User: I have an antibody Fv and its target, DNA polymerase Ligase (LigD) from Nocardioides psychrotolerans, possibly just one domain of it. How does the starting design sit?

Target: MGQHGAVSVRPVFVLHEHHRPRHHFDLRLEEHGVLRSWAVPKGLPTSSQHDRLAVAVDDHDLDHATYTDEHKEIADHGWWELLDRTDKRSLIELHGTAGARRYALIDTGRDWLVHLTKEQP

Starting design: VH: QVQLQQSGPELVKPGASVKMSCKASGYIFEFHHMGWVKQRTGQGLEWIGEINPRRGNTYYNEKFKDKATLTADKSSNTAYMQLSSLTSEDSAVYFCARMLSPADPDDSYWGQGTTVTVSS VL: DIELTQSPASLSASVGETVTITCRASGNIKDWLAWYQQKQGKSPQLLVYKASNLADGVPSRFSGSGSGTQYSLKINSLQPEDFGSYYCQHIYRWPPFTFGGGTKLEIK

The predicted pose of the binder on its target:
Amino acid sequence: MGQHGAVSVRPVFVLHEHHRPRHHFDLRLEEHGVLRSWAVPKGLPTSSQHDRLAVAVDDHDLDHATYTDEHKEIADHGWWELLDRTDKRSLIELHGTAGARRYALIDTGRDWLVHLTKEQP
Amino acid sequence: QVQLQQSGPELVKPGASVKMSCKASGYIFEFHHMGWVKQRTGQGLEWIGEINPRRGNTYYNEKFKDKATLTADKSSNTAYMQLSSLTSEDSAVYFCARMLSPADPDDSYWGQGTTVTVSS
Amino acid sequence: DIELTQSPASLSASVGETVTITCRASGNIKDWLAWYQQKQGKSPQLLVYKASNLADGVPSRFSGSGSGTQYSLKINSLQPEDFGSYYCQHIYRWPPFTFGGGTKLEIK
């Protein structure tokens, strides 16, 4: 609380796993005082040759980063870093429990995509 | 299992409108666009348009933008297409489909088709 | 908008033959091409996605190839159940995601 909305030293991320209504994941990134969120039905990509669908959903307040319940659990969490951004593309690095992975979030206008970049830290 | 169940056949007069439905089950409806495809008897497939059920925004083939209107009802997991000012050229089978896209390149699911017959 | 030109429009072949259907795009679609089979009175079924990947359950006698603007679907050792219509479709970038004109495959 009390942070300037545009800046955080180590902004948090969480990857929630849902089992209802159907199995899917939600990627949530702290930015501007909220958790920007995408449903990622098949989870984050594991190959740079196969992107994953991301569906932009409503923001959550920051308290949601640690939220769990009977049907929702935390699959990964940590902090993230914005490496580069254009109007349609954000290059991000997620620092999770198993280390760092670099992705592009791409707004195609029609859908969002999550792309595992070839270049990794 | 994903299923797309379309409404039954329609026999309609020229100048009328018709609204057909496509009820989805087996996946989270609002996560995926719903597309619509026309096929006249003995002819090929024509992409009409698609709708994002979560936001309601649509994309149309220019050929169909004044003919077809796409809507979706998230509470009933149902997509709709209305065809207006019907002519004999509109007699066809119309499919709904959860279409491939760069974001979803390998999941393809089609409804069984709705036959529209326009006759005087 | 990307247009797809599919050839031939119709094709007759005997069981056991190998056939090839082509699809030419009006611009580079970077392997974002799918192939469908449609049997009389049925909905189209996905055969190949992203130019060369076989969809689940599709027999290995089907294969897709190509790049850029030129793509092909090959059916080795044609079987009686393979006759019907075949369509290419592009899904490059954004709509409209147009189809080729189709190829009707008839058994001699």

Model: Mostly on its heavy chain (HC), with a little help from the light chain (LC). HC I28 rests against target P21, R22 and H24, and HC F31 against target H24, A39, P41 and V55. HC R54 reaches target A56, V57 and D58, while HC A103 lies along target L53. HC D104, D106 and D107 form salt bridges with target K42. HC E50 pairs with target R110, which HC H33, Y59 and S101 and LC P95 and F97 also surround.

Numbering runs sequentially along each chain. All structures and all shifts in binding here are computed, and none is confirmed by measurement. Each candidate is built on the template, the best design so far, and compared with it.

User: What does HC H33→Y do, in CDR-H1?

Model: It is predicted to diminish binding sharply. Histidine lies against target R110, but the tyrosine candidate has no reliable placement, so contacts cannot explain the loss. The template stays.

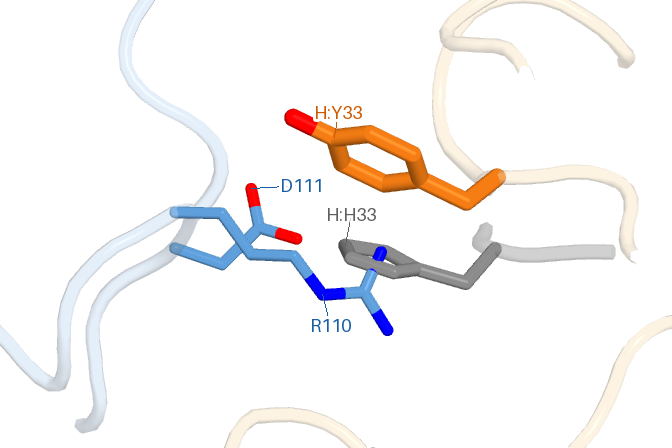
HC H33→Y beside target R110 and D111, with the old side chain gray, the new one orange and target residues blue. Here and below, any dashes link polar atoms that lie close in one sampled model; the discussion ignores those that don't recur across predictions.

User: And its neighbor, HC H32→Y?

Model: That is a predicted gain, and it becomes the template. Histidine only grazes target L53, whereas tyrosine packs against it. The larger ring probably covers this hydrophobic strand residue better, outweighing a cost elsewhere: HC A103 loses its backbone hydrogen bond to target L53 and its contact with target L113.

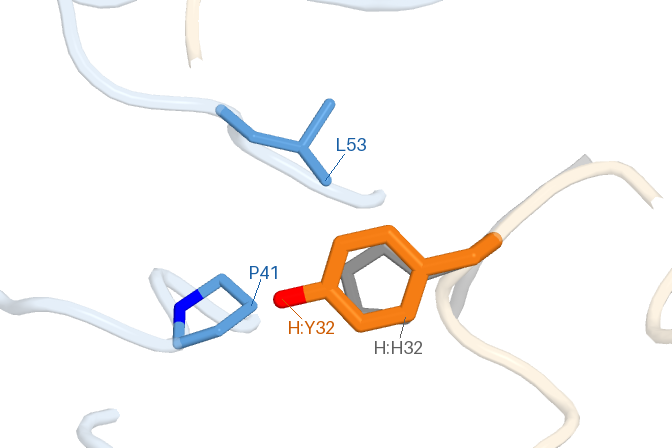
HC H32→Y with target P41 and L53.

User: What about HC G26→D in CDR-H1 with HC A103→H in CDR-H3?

Model: The pair ranks far lower and is dropped. The aspartate turns a glancing contact with target R22 into a salt bridge, and the histidine adds target D51 and L113 to alanine's contacts with R52 and L53. Extra contacts do not explain a loss. Replacing a flexible glycine or a compact alanine may strain a loop, but neither change is isolated.

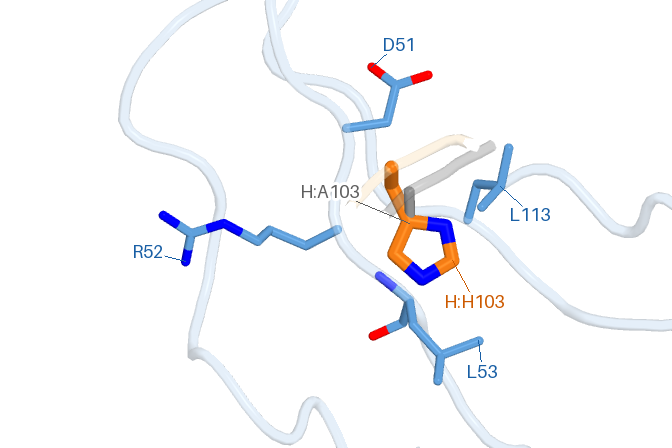
HC A103→H with target D51, R52, L53 and L113.

User: How does HC H33→F fare?

Model: It is predicted to be tolerated, without displacing the template. Here histidine packs against target R110 and hydrogen-bonds to target D111. Phenylalanine keeps only the packing, which suggests that a flat ring against the arginine matters more than that bond.

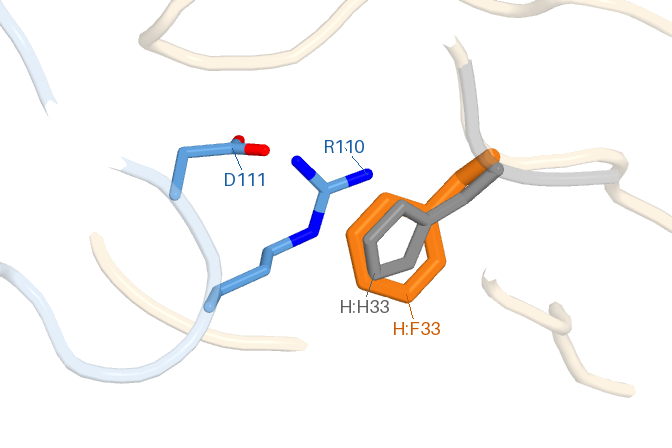
HC H33→F with target R110 and D111.

User: And HC E50→Y, in CDR-H2?

Model: A large predicted loss, so glutamate stays. Its negative charge pairs with target R110, which a neutral, bulky tyrosine cannot reproduce. That is a likely cause, though the model cannot place this candidate with confidence.

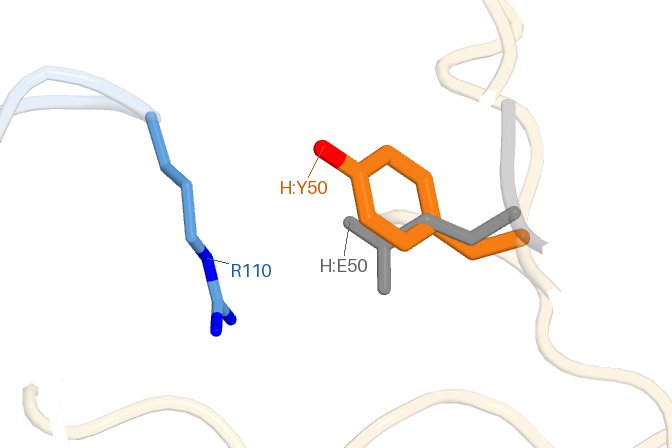
HC E50→Y with target R110.

User: What happens with HC Y27→S, in CDR-H1?

Model: It ranks lower and is set aside. Both side chains merely brush target R22, so the contacts offer no explanation. The ring may instead help shape the loop carrying HC I28 and F31.

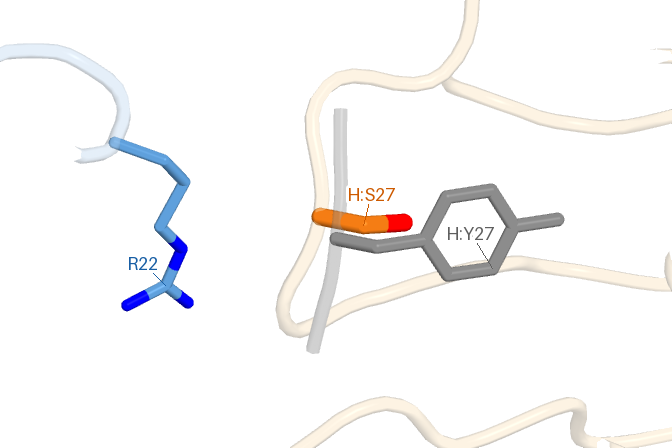
HC Y27→S with target R22.

User: Suppose HC E50→Q is combined with HC L100→H in CDR-H3?

Model: Together they are predicted to be very damaging, and neither is kept. In the template, the glutamate forms a salt bridge with target R110 and the leucine skims it. This candidate has no dependable pose. Glutamine preserves the shape but removes the charge, a plausible cause, although the histidine could contribute too.

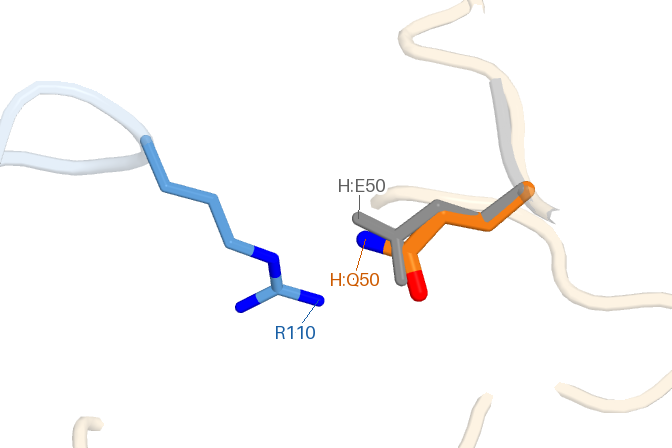
HC E50→Q, laid onto the earlier design's pose, with target R110.

User: What about HC Y27→L with HC R54→K in CDR-H2?

Model: They are predicted to diminish binding, leaving the template as it is. Leucine, like tyrosine, hardly reaches target R22. Lysine still lies against target V57 but lacks arginine's hydrogen bond to the backbone of target A56. Losing that bond, the ring at HC 27, or both could be responsible.

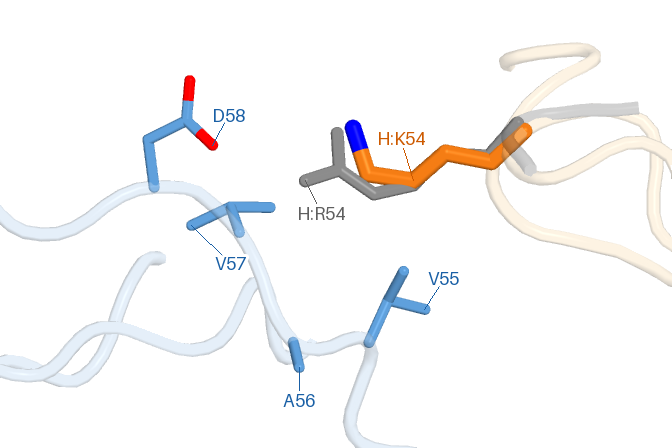
HC R54→K with target V55, A56, V57 and D58.

User: And HC L100→P with HC P102→K, both in CDR-H3?

Model: These are predicted to boost binding, and both enter the template. The contacts do not show why. Position 100 loses its faint touch on target R110, position 102 still only grazes target L113, and HC D107 gives up its salt bridge with target K42. Proline restricts the backbone, so relocating it may favor a better loop shape, but neither change can be credited alone.

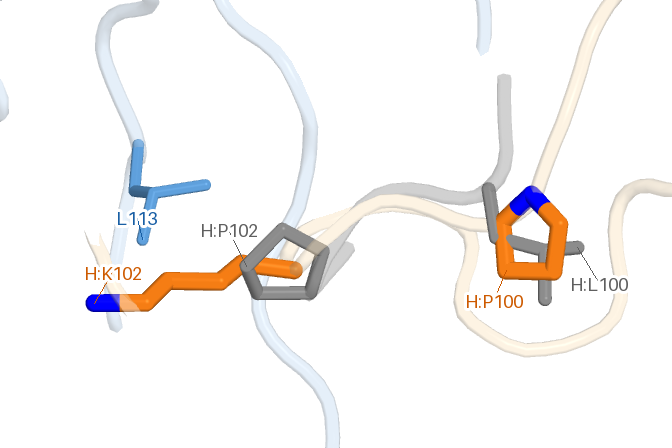
HC P102→K and HC L100→P with target L113.

User: What does HC H33→Y do on this template?

Model: Now it ranks about level, and histidine is retained. Tyrosine keeps the packing on target R110 and trades the hydrogen bond with target D111 for one to the R110 backbone. The same change fares very poorly in the starting design, so its effect apparently depends on the intervening changes at HC 32, 100 and 102.

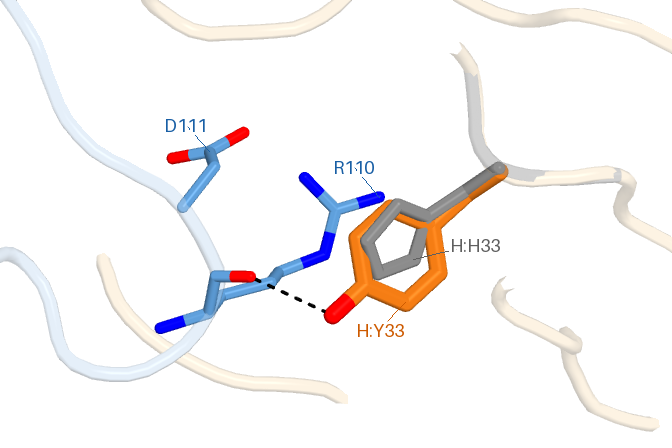
HC H33→Y with target R110 and D111.

User: How about LC A55→K, in CDR-L2?

Model: Predicted binding is essentially unchanged, and so is the template. Neither residue makes lasting contact with the target, so the added charge presumably has nothing to act on.

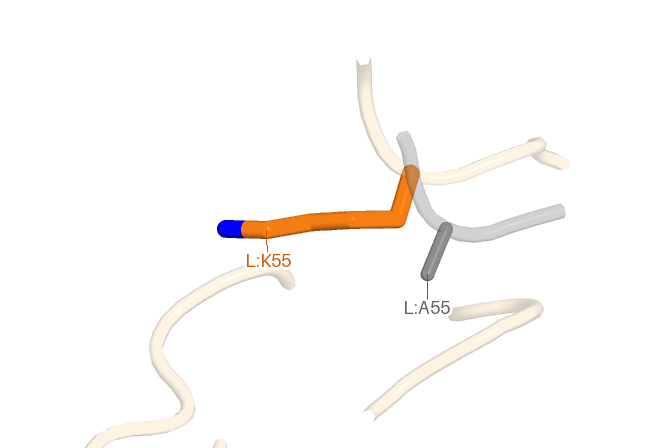
LC A55→K, with no target residue close enough to be drawn.

User: And HC Y27→H?

Model: It is predicted to be tolerated but is not adopted. Histidine brushes target R22 just as tyrosine does. Given the loss with serine, this fits the idea that a ring here supports the loop.

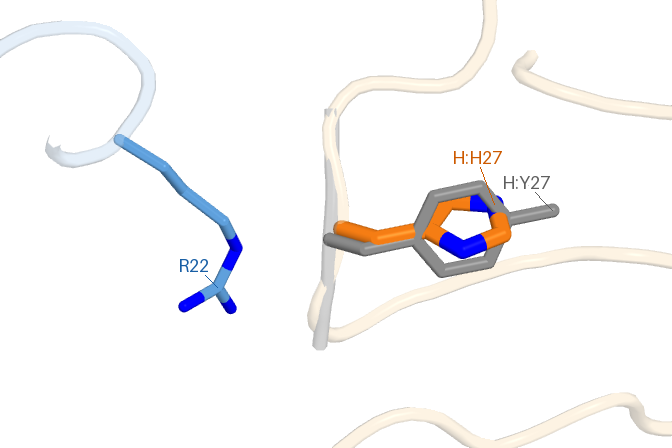
HC Y27→H with target R22.

User: What comes of HC D104→N, in CDR-H3?

Model: The candidate ranks far lower, so aspartate remains. The salt bridge with target K42 becomes a neutral hydrogen bond. Because the two side chains are nearly the same shape, the charge is very likely what counts, perhaps especially with the HC D107 bridge already gone.

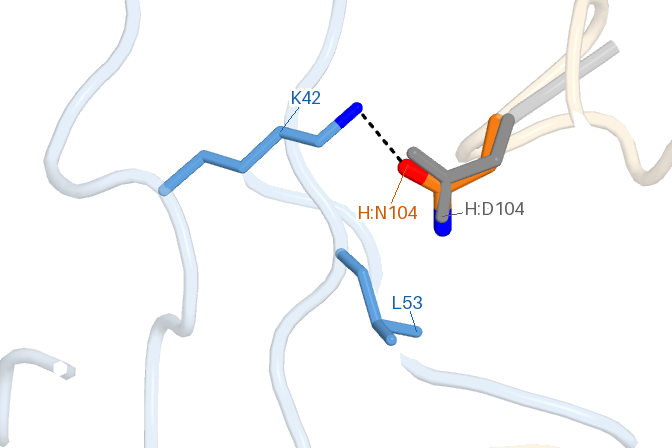
HC D104→N with target K42 and L53.

User: And HC Y32→I?

Model: It brings a steep predicted loss, and tyrosine is kept. Tyrosine packs against target L53, while isoleucine scarcely reaches it, much like the original histidine. Being hydrophobic seems insufficient without the larger ring's reach.

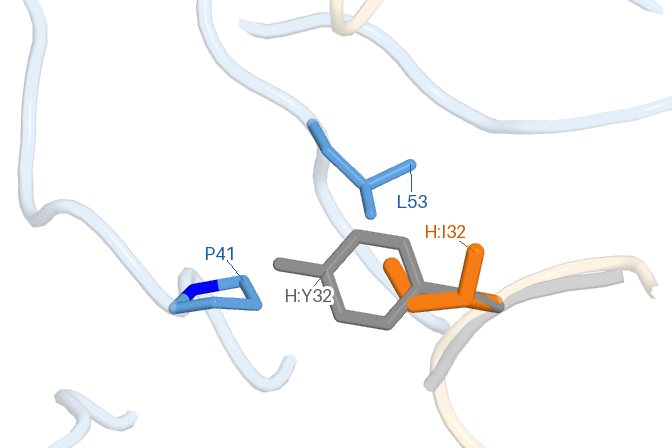
HC Y32→I with target P41 and L53.

User: What about HC Y27→R with HC I28→D, in CDR-H1?

Model: The combination is predicted to be highly damaging and is discarded. In the template, tyrosine skims target R22 and isoleucine nestles against target P21, R22 and H24. The candidate's placement is uncertain. Aspartate may spoil that nonpolar packing, and arginine may repel target R22, but their effects cannot be separated.

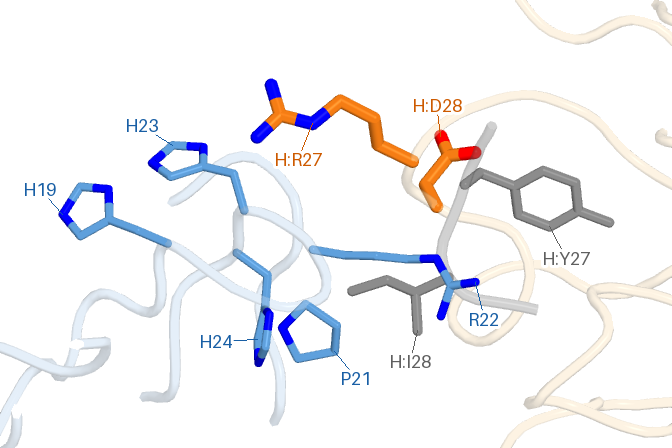
HC I28→D and HC Y27→R with target H19, P21, R22, H23 and H24.

User: And HC H33→E with HC E50→V?

Model: They rank far lower, and the template holds. Valine loses the salt bridge with target R110. The new glutamate forms its own, but replaces histidine's ring packing and hydrogen bond while bringing negative charge close to target D111. Moving the acid therefore seems a poor substitute, possibly because of that repulsion.

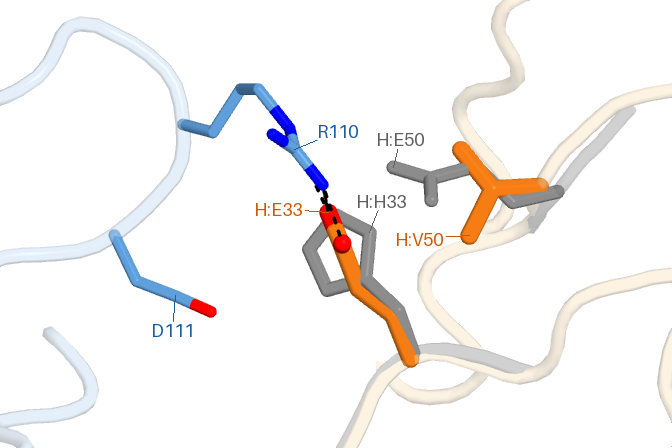
HC H33→E and HC E50→V with target R110 and D111.

User: What about HC Y59→R in CDR-H2 with LC W94→Q in CDR-L3?

Model: This pair is predicted to be advantageous and becomes the template. Tyrosine only brushes target G109 and R110, whereas arginine packs against R110. Glutamine gives up tryptophan's contact with target G109. Arginines can stack despite their like charges, particularly near an acid such as HC E50, but either change could account for the gain.

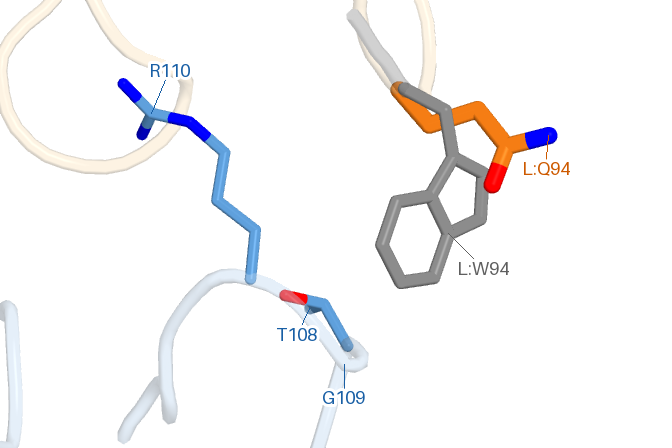
LC W94→Q with target T108, G109 and R110.

User: Which design is best overall?

Model: That one, which carries HC H32→Y, Y59→R, L100→P and P102→K, plus LC W94→Q. It ranks far higher than the start, with a confidently predicted interface.

Final design: VH: QVQLQQSGPELVKPGASVKMSCKASGYIFEFYHMGWVKQRTGQGLEWIGEINPRRGNTRYNEKFKDKATLTADKSSNTAYMQLSSLTSEDSAVYFCARMPSKADPDDSYWGQGTTVTVSS VL: DIELTQSPASLSASVGETVTITCRASGNIKDWLAWYQQKQGKSPQLLVYKASNLADGVPSRFSGSGSGTQYSLKINSLQPEDFGSYYCQHIYRQPPFTFGGGTKLEIK

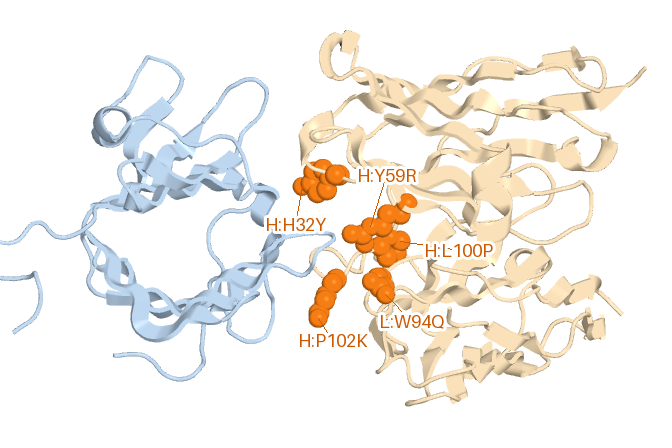
The whole final complex, with the target pale blue, the binder pale orange and side chains that differ from the start as orange spheres.

User: So what does this target want from a binder?

Model: The predictions favor acids facing two basic loop residues: HC E50 for target R110 and HC D104 for target K42. Around target R110 they favor a ring at HC 33, with histidine the most consistent choice, alongside HC R59 and LC F97.

They also favor nonpolar packing, with tyrosine at HC 32 covering target P41 and L53, HC F31 on target H24, A39, P41 and V55, and HC I28 on target P21, R22 and H24. HC R54 holds target A56, V57 and D58, HC A103 meets target L53, and HC K102, introduced with P100, rests on target L113. Of these, only position 32 is changed in isolation, so the evidence for the others is weaker.

The predictions argue against neutralizing either key acid, shrinking HC 32 or removing the ring at HC 27, and they hint against placing negative charge beside target D111. Extra contacts, even a new salt bridge, do not by themselves make a design rank higher.